# Nanobody mutations against a SLOG family protein

The nanobody covered a largely helical face of a SLOG family protein from Christensenella intestinihominis, where hydrophobic side chains lay among charged ones beside a short loop. Nothing was measured in the laboratory: both the structures and the effects of the mutations were computed.

Target sequence: MKKYTCCFTGPGPERLPFSMTCRSLRRDFLYERILSAIVEKRKHDHCRTFLCGMDQGADLLCAQAVLELKEEFCASIRLACVLTYPGQAEDWPKKAREQYQSILERADRRIVLQDEETNGCLLAQKRFMIKRSSHLIAVSNGIYGGLPAYAVDYARKRGLSITVIEPALPSGHIL

Starting nanobody: QVQLQESGGGLVQAGGSLRLSCAASGNILRLMIMGWYRQAPGKEREFVAAIFPNGDTFYADSVKGRFTISRDNAKNTVYLQMNSLKPEDTAVYYCASFVGRYWGQGTQVTVSS

Modelled complex:
Amino acid sequence: MKKYTCCFTGPGPERLPFSMTCRSLRRDFLYERILSAIVEKRKHDHCRTFLCGMDQGADLLCAQAVLELKEEFCASIRLACVLTYPGQAEDWPKKAREQYQSILERADRRIVLQDEETNGCLLAQKRFMIKRSSHLIAVSNGIYGGLPAYAVDYARKRGLSITVIEPALPSGHIL
Amino acid sequence: QVQLQESGGGLVQAGGSLRLSCAASGNILRLMIMGWYRQAPGKEREFVAAIFPNGDTFYADSVKGRFTISRDNAKNTVYLQMNSLKPEDTAVYYCASFVGRYWGQGTQVTVSS
């Protein structure tokens, strides 16, 4: 099971080069690259389970991409949401909370790690997902630290296969 | 901005073959997820096939083994090869891009029994 499990990491909305609430070509191109990375894991690495921490920002795009491939393209994949605590999205903007809830309702599994917020619960979430995965899809610009950079470093040390997607790349750079 | 134009539709006997083409205006087609959809009279539009930038493909169950989606980046064109056609394949076929949700005008395919 671990061999066929992929997890995600990515930045919050403040580090993305577009608004999460408005459609844009930059958002669409990042989303398409996320879709393509998931397809690569499914078709070439035989991944069937995708773990998402459901953090505000890139995680929500990743989770939505899994659901779209499952539902629209009939891909044989599943989304498991790994939540820190039940109130994880309580203080988010309304539109982000609505997207979060919509994704949770459609997810194949929901795992809640602890009852209340604690110092370090986000770190524990990243470690939990990485320990149960052999693959990581990381949305990262490679420059800034924080939890996304920690997650990549931790995954590397544990021998995960890592795919990095830069959110700022224009569509004309790849292929 | 991308414009998509389908061609290659027509009337064909059951068991026959057709190849649909989707030409794109603009040079970004090779970077996009492209798909074919179809709509029969009185029915909702349905997914037929998709091709990803790396060449991976997906098909609706109803067309697997009979239809093949492909891309020619040099011609900026996506194709749908339709073999072993059945009357239930009769529909207007639409080419679409995932990014931007661009759609063509459609091309009619009619399969006679």

Numbering ran sequentially along each chain, without an antibody scheme. Every design mutated the running best, initially the starting nanobody, and was compared with it.

## Design 1: p.Ala50Leu and p.Phe52Leu

Together, these CDR2 mutations were predicted to weaken binding greatly. Ala50 had rested against target Phe73, and Phe52 against target Leu35, Ser36, Val39 and Phe73. No reliable complex emerged, so crowding by Leu50 remained only a possibility.

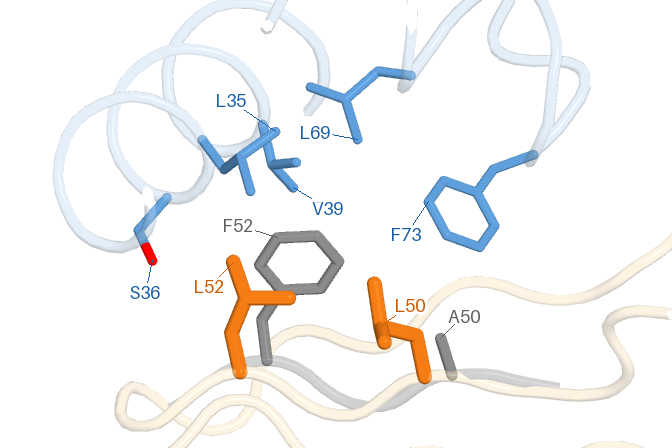
p.Phe52Leu and p.Ala50Leu (old side chains gray, new ones orange) with target Leu35, Val39 and Phe73 (blue). Throughout, dashed lines are the polar contacts of just the one model drawn; the text goes by what most predictions agree on, which may be fewer bonds.

## Design 2: p.Ile33Thr and p.Val99Leu

This CDR1 and CDR3 pair was expected to hurt. Thr33 added a hydrogen bond to target Glu32 but gave up isoleucine's packing against Glu32 and Leu35. Residue 99 exchanged target Phe29 and Glu32 for Asp28 and Tyr31. Lost hydrophobic contact may have outweighed the polar gains, which included a salt bridge from nanobody Arg101 to target Asp28.

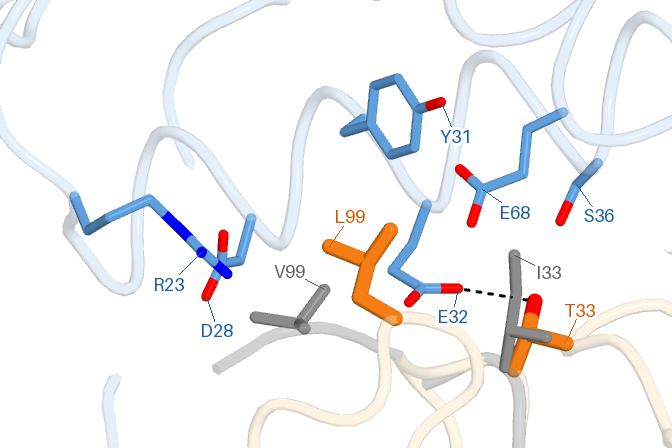
p.Val99Leu and p.Ile33Thr near target Asp28, Tyr31 and Glu32, with the old binder laid onto the new pose.

## Design 3: p.Ala50Ser, p.Phe52Trp and p.Arg101Phe

A large predicted impairment of binding followed these mutations. They added polarity beside target Phe73, enlarged the ring facing target Leu35 and Val39, and removed a CDR3 charge near the similarly charged target Arg23. The pose was too uncertain to apportion blame.

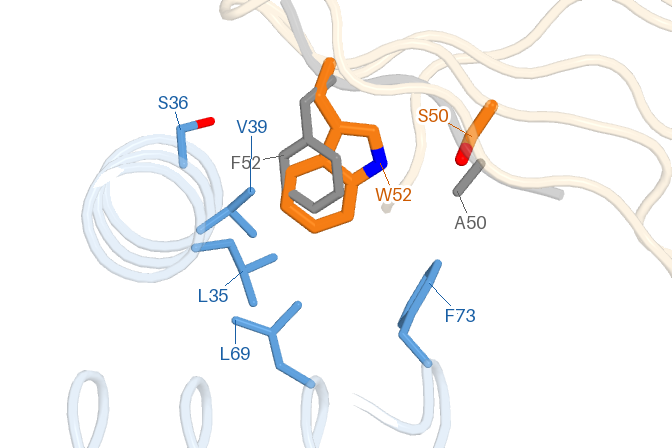
p.Phe52Trp and p.Ala50Ser with target Leu35, Val39 and Phe73.

## Design 4: p.Leu31Phe and p.Phe52Trp

Enlarging both side chains was predicted to weaken binding. CDR1 Leu31 had touched Gly172 and Leu175 at the target's C-terminus. No dependable pose was obtained, but a second setback involving Trp52 suggested limited room against the target helix.

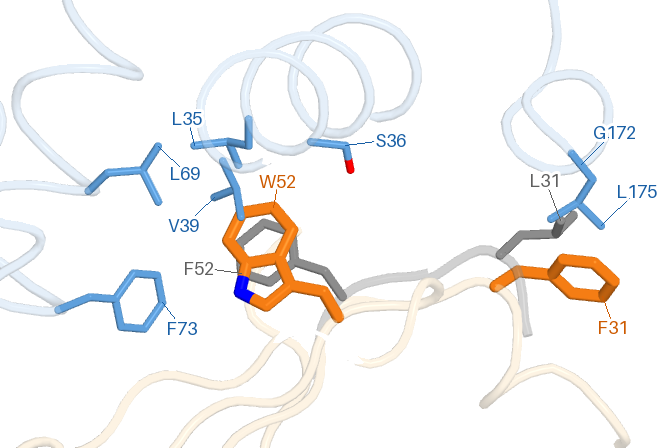
p.Phe52Trp and p.Leu31Phe with target Leu35, Val39, Gly172 and Leu175.

## Design 5: p.Phe58Leu and p.Phe98Ile

These two aliphatic replacements were predicted to strengthen binding greatly, and the design became the running best. In CDR2, Phe58 had contacted target Val39, Lys43, Phe73 and Ala75, whereas Leu58 kept only Ala75. In CDR3, residue 98 left target Tyr31, Leu35 and Glu68 for Phe73.

Nanobody Arg101 gained a salt bridge to target Asp28, and nanobody Val99 a backbone hydrogen bond to target Arg23. The smaller side chains may have let the loops settle differently, although neither mutation was tested alone.

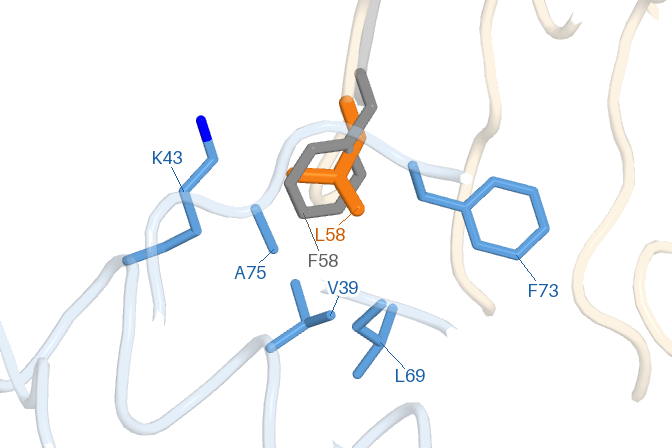
p.Phe58Leu with target Val39, Lys43, Phe73 and Ala75.

## Design 6: p.Ile33Asp, p.Phe52Tyr and p.Ile98Arg

This trio was expected to hurt badly. Ile33 had packed against target Glu32 and Leu35, Phe52 against target Leu35, Ser36 and Val39, and Ile98 against target Phe73. The complex could not be placed reliably. Charges at nonpolar contacts were plausible liabilities, especially aspartate beside Glu32.

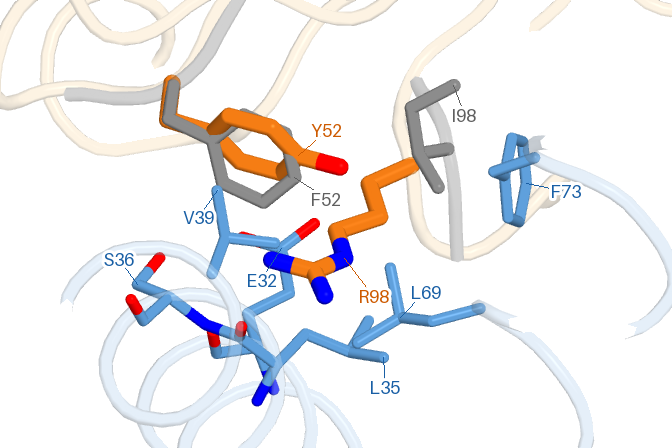
p.Phe52Tyr and p.Ile98Arg, laid onto the earlier design's pose, with target Leu35, Val39 and Phe73.

## Design 7: p.Leu58Asn and p.Val99Tyr

Predicted binding weakened sharply with this pair. Leu58 had met target Ala75, while Val99 had lain against target Asp28 and Glu32. With no trustworthy pose, both lost hydrophobicity at 58 and excess bulk at 99 remained possible causes.

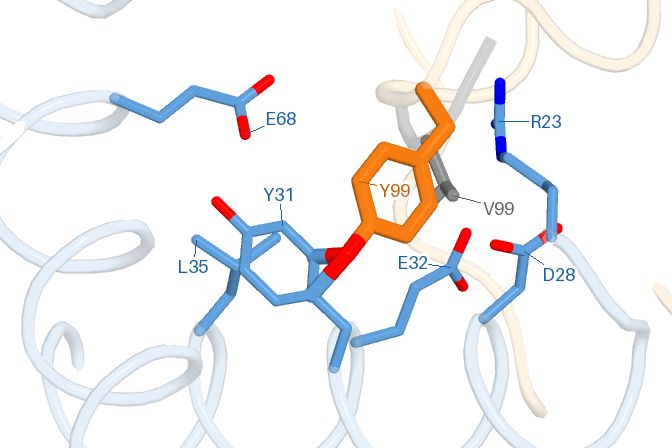
p.Val99Tyr with target Arg23, Asp28, Tyr31 and Glu32.

## Design 8: p.Ile28Leu, p.Phe52Ile and p.Gly100Pro

The combination was predicted to improve binding, and all three mutations were carried forward. CDR1 Leu28 preserved contact with target Leu175. Ile52 retained target Ser36 and Val39 but released Leu35, and Pro100 only grazed target Arg23 and Asp28.

Nanobody Tyr37, in the framework, gained a hydrogen bond to target Glu72, and Ala50 regained target Phe73. Nanobody Arg101 traded target Asp28 for salt bridges with Glu68 and Glu72. A compact residue 52 or a stiffer CDR3 may have favored this arrangement.

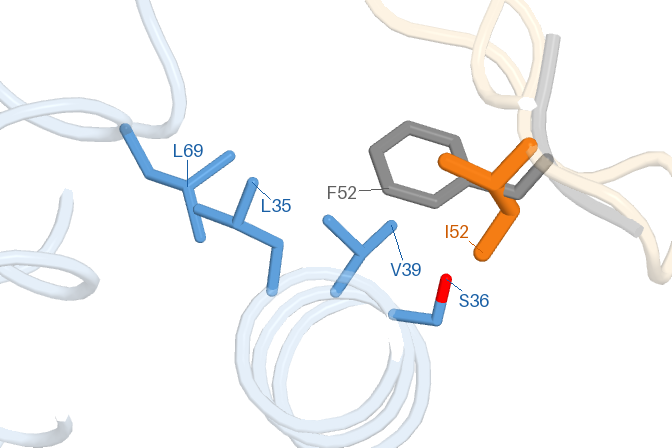
p.Phe52Ile with target Leu35, Ser36, Val39 and Leu69.

## Design 9: p.Ala50Ser, p.Asp56Thr and p.Arg101Thr

These mutations were predicted to impair binding severely. Ala50 had touched target Phe73, and CDR2 Asp56 had lain against target Lys43 and hydrogen-bonded to His44. Thr101 could not reproduce arginine's salt bridges. Any of these changes could have mattered, as the pose was unresolved.

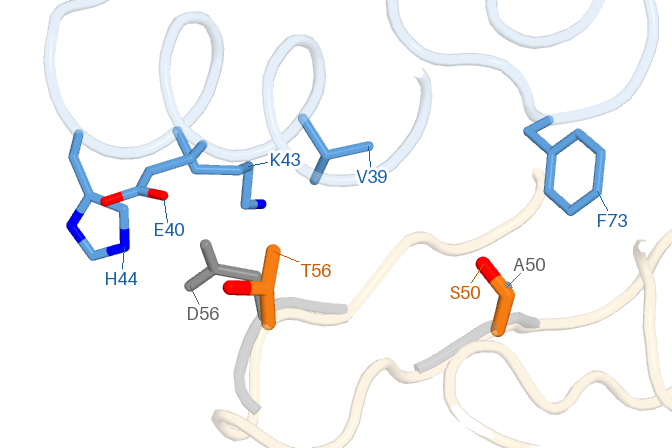
p.Asp56Thr and p.Ala50Ser, laid onto the earlier design's pose, with target Lys43, His44 and Phe73.

## Design 10: p.Ile33Thr, p.Asp56Glu and p.Leu58Ile

The expected effect of this set was a large loss of binding. Thr33 again reduced hydrophobicity beside target Leu35, Glu56 lengthened the acid facing target His44, and Ile58 altered the branching against target Phe73 and Ala75. No credible complex was available to separate their effects.

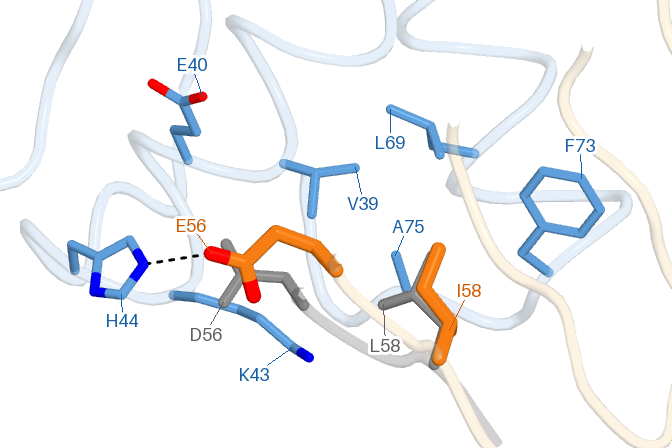
p.Asp56Glu and p.Leu58Ile with target Lys43, His44, Phe73 and Ala75.

## Design 11: p.Ile98Glu and p.Arg101Lys

Both mutations lay in CDR3, and together they were expected to hurt substantially. Lys101 kept the charge that had paired with target Glu68 and Glu72, whereas Glu98 put an acid at the contact with target Phe73. That mismatch seemed the likelier cause, though no convincing pose supported it.

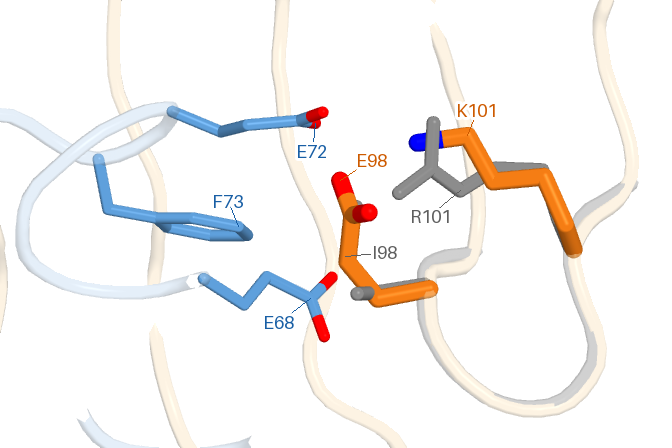
p.Ile98Glu and p.Arg101Lys with target Glu68, Glu72 and Phe73.

## Design 12: p.Thr57Glu and p.Pro100Gly

This pair was predicted to weaken binding. CDR2 residue 57 kept its backbone hydrogen bond to target Lys43. With glycine restored at 100, nanobody Arg101 approached the positive target Arg23, while nanobody Tyr37 and Ala50 lost target Glu72 and Phe73, respectively. Greater CDR3 flexibility was one possible explanation.

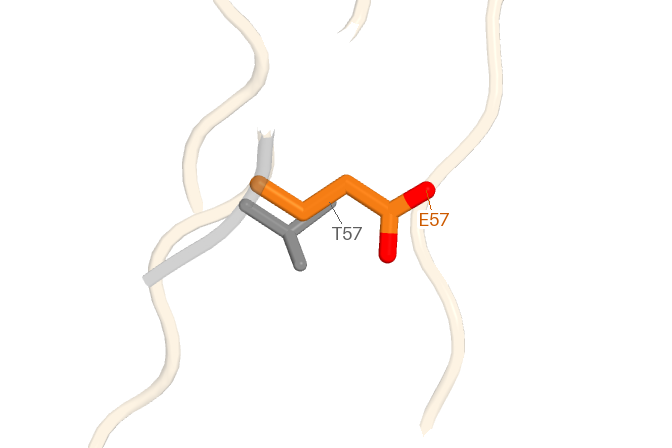
p.Thr57Glu, with no target residue close enough to be drawn.

## Design 13: p.Leu28Val and p.Pro100Gln

Predicted binding was essentially unchanged by these mutations, which were not retained. Val28 merely brushed target Leu175, while Gln100 formed a hydrogen bond to target Glu32. The nanobody's Tyr37 and Ala50 contacts disappeared again, suggesting that they were dispensable or that the new bond compensated.

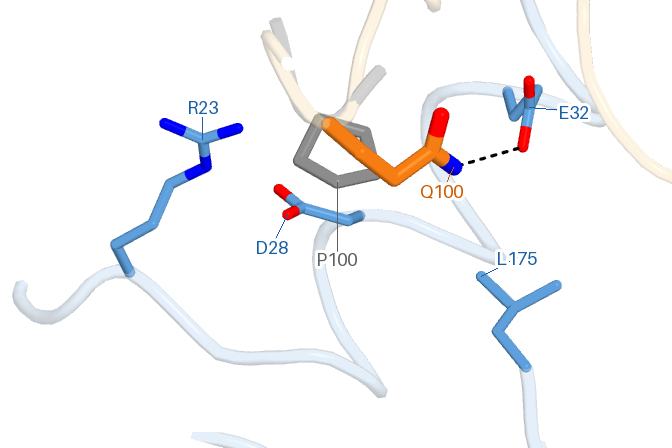
p.Pro100Gln with target Arg23, Asp28, Glu32 and Leu175.

## Design 14: p.Leu28Tyr and p.Asp56Gly

The two mutations were predicted to weaken binding markedly. Tyr28 added bulk at the contact with target Leu175, and Gly56 removed the side chain facing target Lys43 and His44. The pose was uncertain, but every replacement of Asp56 had now accompanied a large loss, suggesting that this short acid mattered.

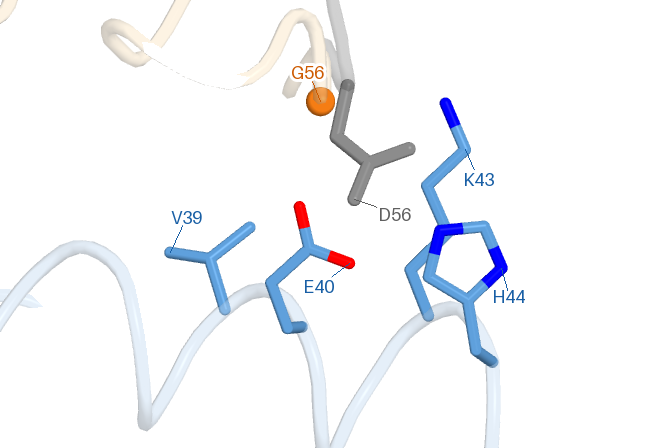
p.Asp56Gly with target Val39, Glu40, Lys43 and His44.

## Design 15: p.Ile33Met and p.Asn54Arg

This CDR1 and CDR2 pair was expected to help, and it became the running best. Met33 kept target Leu35 and exchanged Glu32 for Phe73. Asn54 had only skimmed target Glu40 and His44, whereas Arg54 formed a salt bridge with Glu40. Longer hydrophobic reach and charge pairing plausibly offset the loss of the nanobody's Tyr37 contact with target Glu72 and Arg101 bridge to target Glu68.

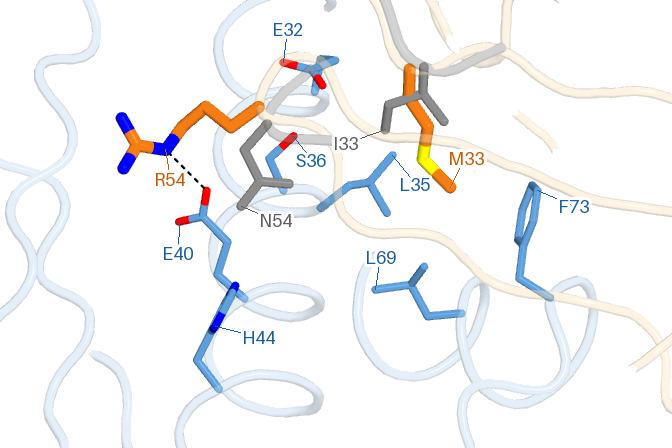
p.Ile33Met and p.Asn54Arg with target Leu35, Glu40, His44 and Phe73.

## The resulting nanobody

Design 15 was best overall, with a confidently modelled interface and much stronger predicted binding than the start. It combined the mutations of designs 5, 8 and 15.

Final sequence: QVQLQESGGGLVQAGGSLRLSCAASGNLLRLMMMGWYRQAPGKEREFVAAIIPRGDTLYADSVKGRFTISRDNAKNTVYLQMNSLKPEDTAVYYCASIVPRYWGQGTQVTVSS

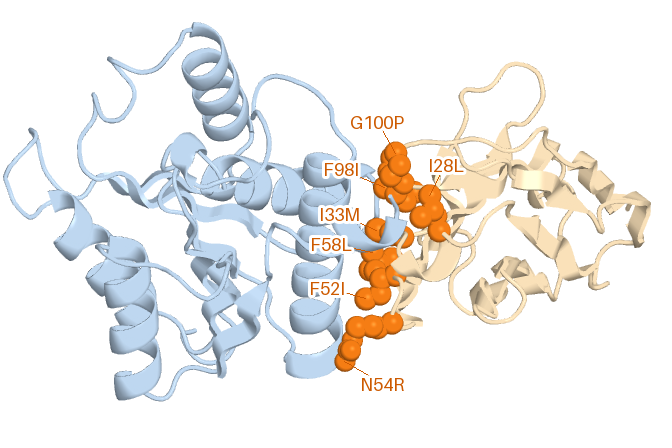
The final complex, with the target pale blue, the nanobody pale orange and side chains differing from the start as orange spheres.

## What the target favored

The predictions favored nonpolar side chains around target Phe73, supplied by nanobody Met33, framework Phe47, Ala50 and Ile98. They also favored compact aliphatic residues nearby: Ile52 against target Val39 and Leu58 against target Ala75. Shape probably mattered, since designs containing Leu52 or Ile58 fared poorly.

At the polar edge, the preferred nanobody paired Arg54 with target Glu40, Asp56 with target His44, and the backbone of residue 57 with target Lys43. Its Val99 and Pro100 lay against target Asp28.

The predictions disfavored designs with polar or charged residues at nanobody positions 33, 50, 58 or 98, larger residues at 50 or 99, tryptophan or tyrosine at 52, or replacements of Asp56 or Arg101. Because mutations always came in groups, each of these preferences remained an inference.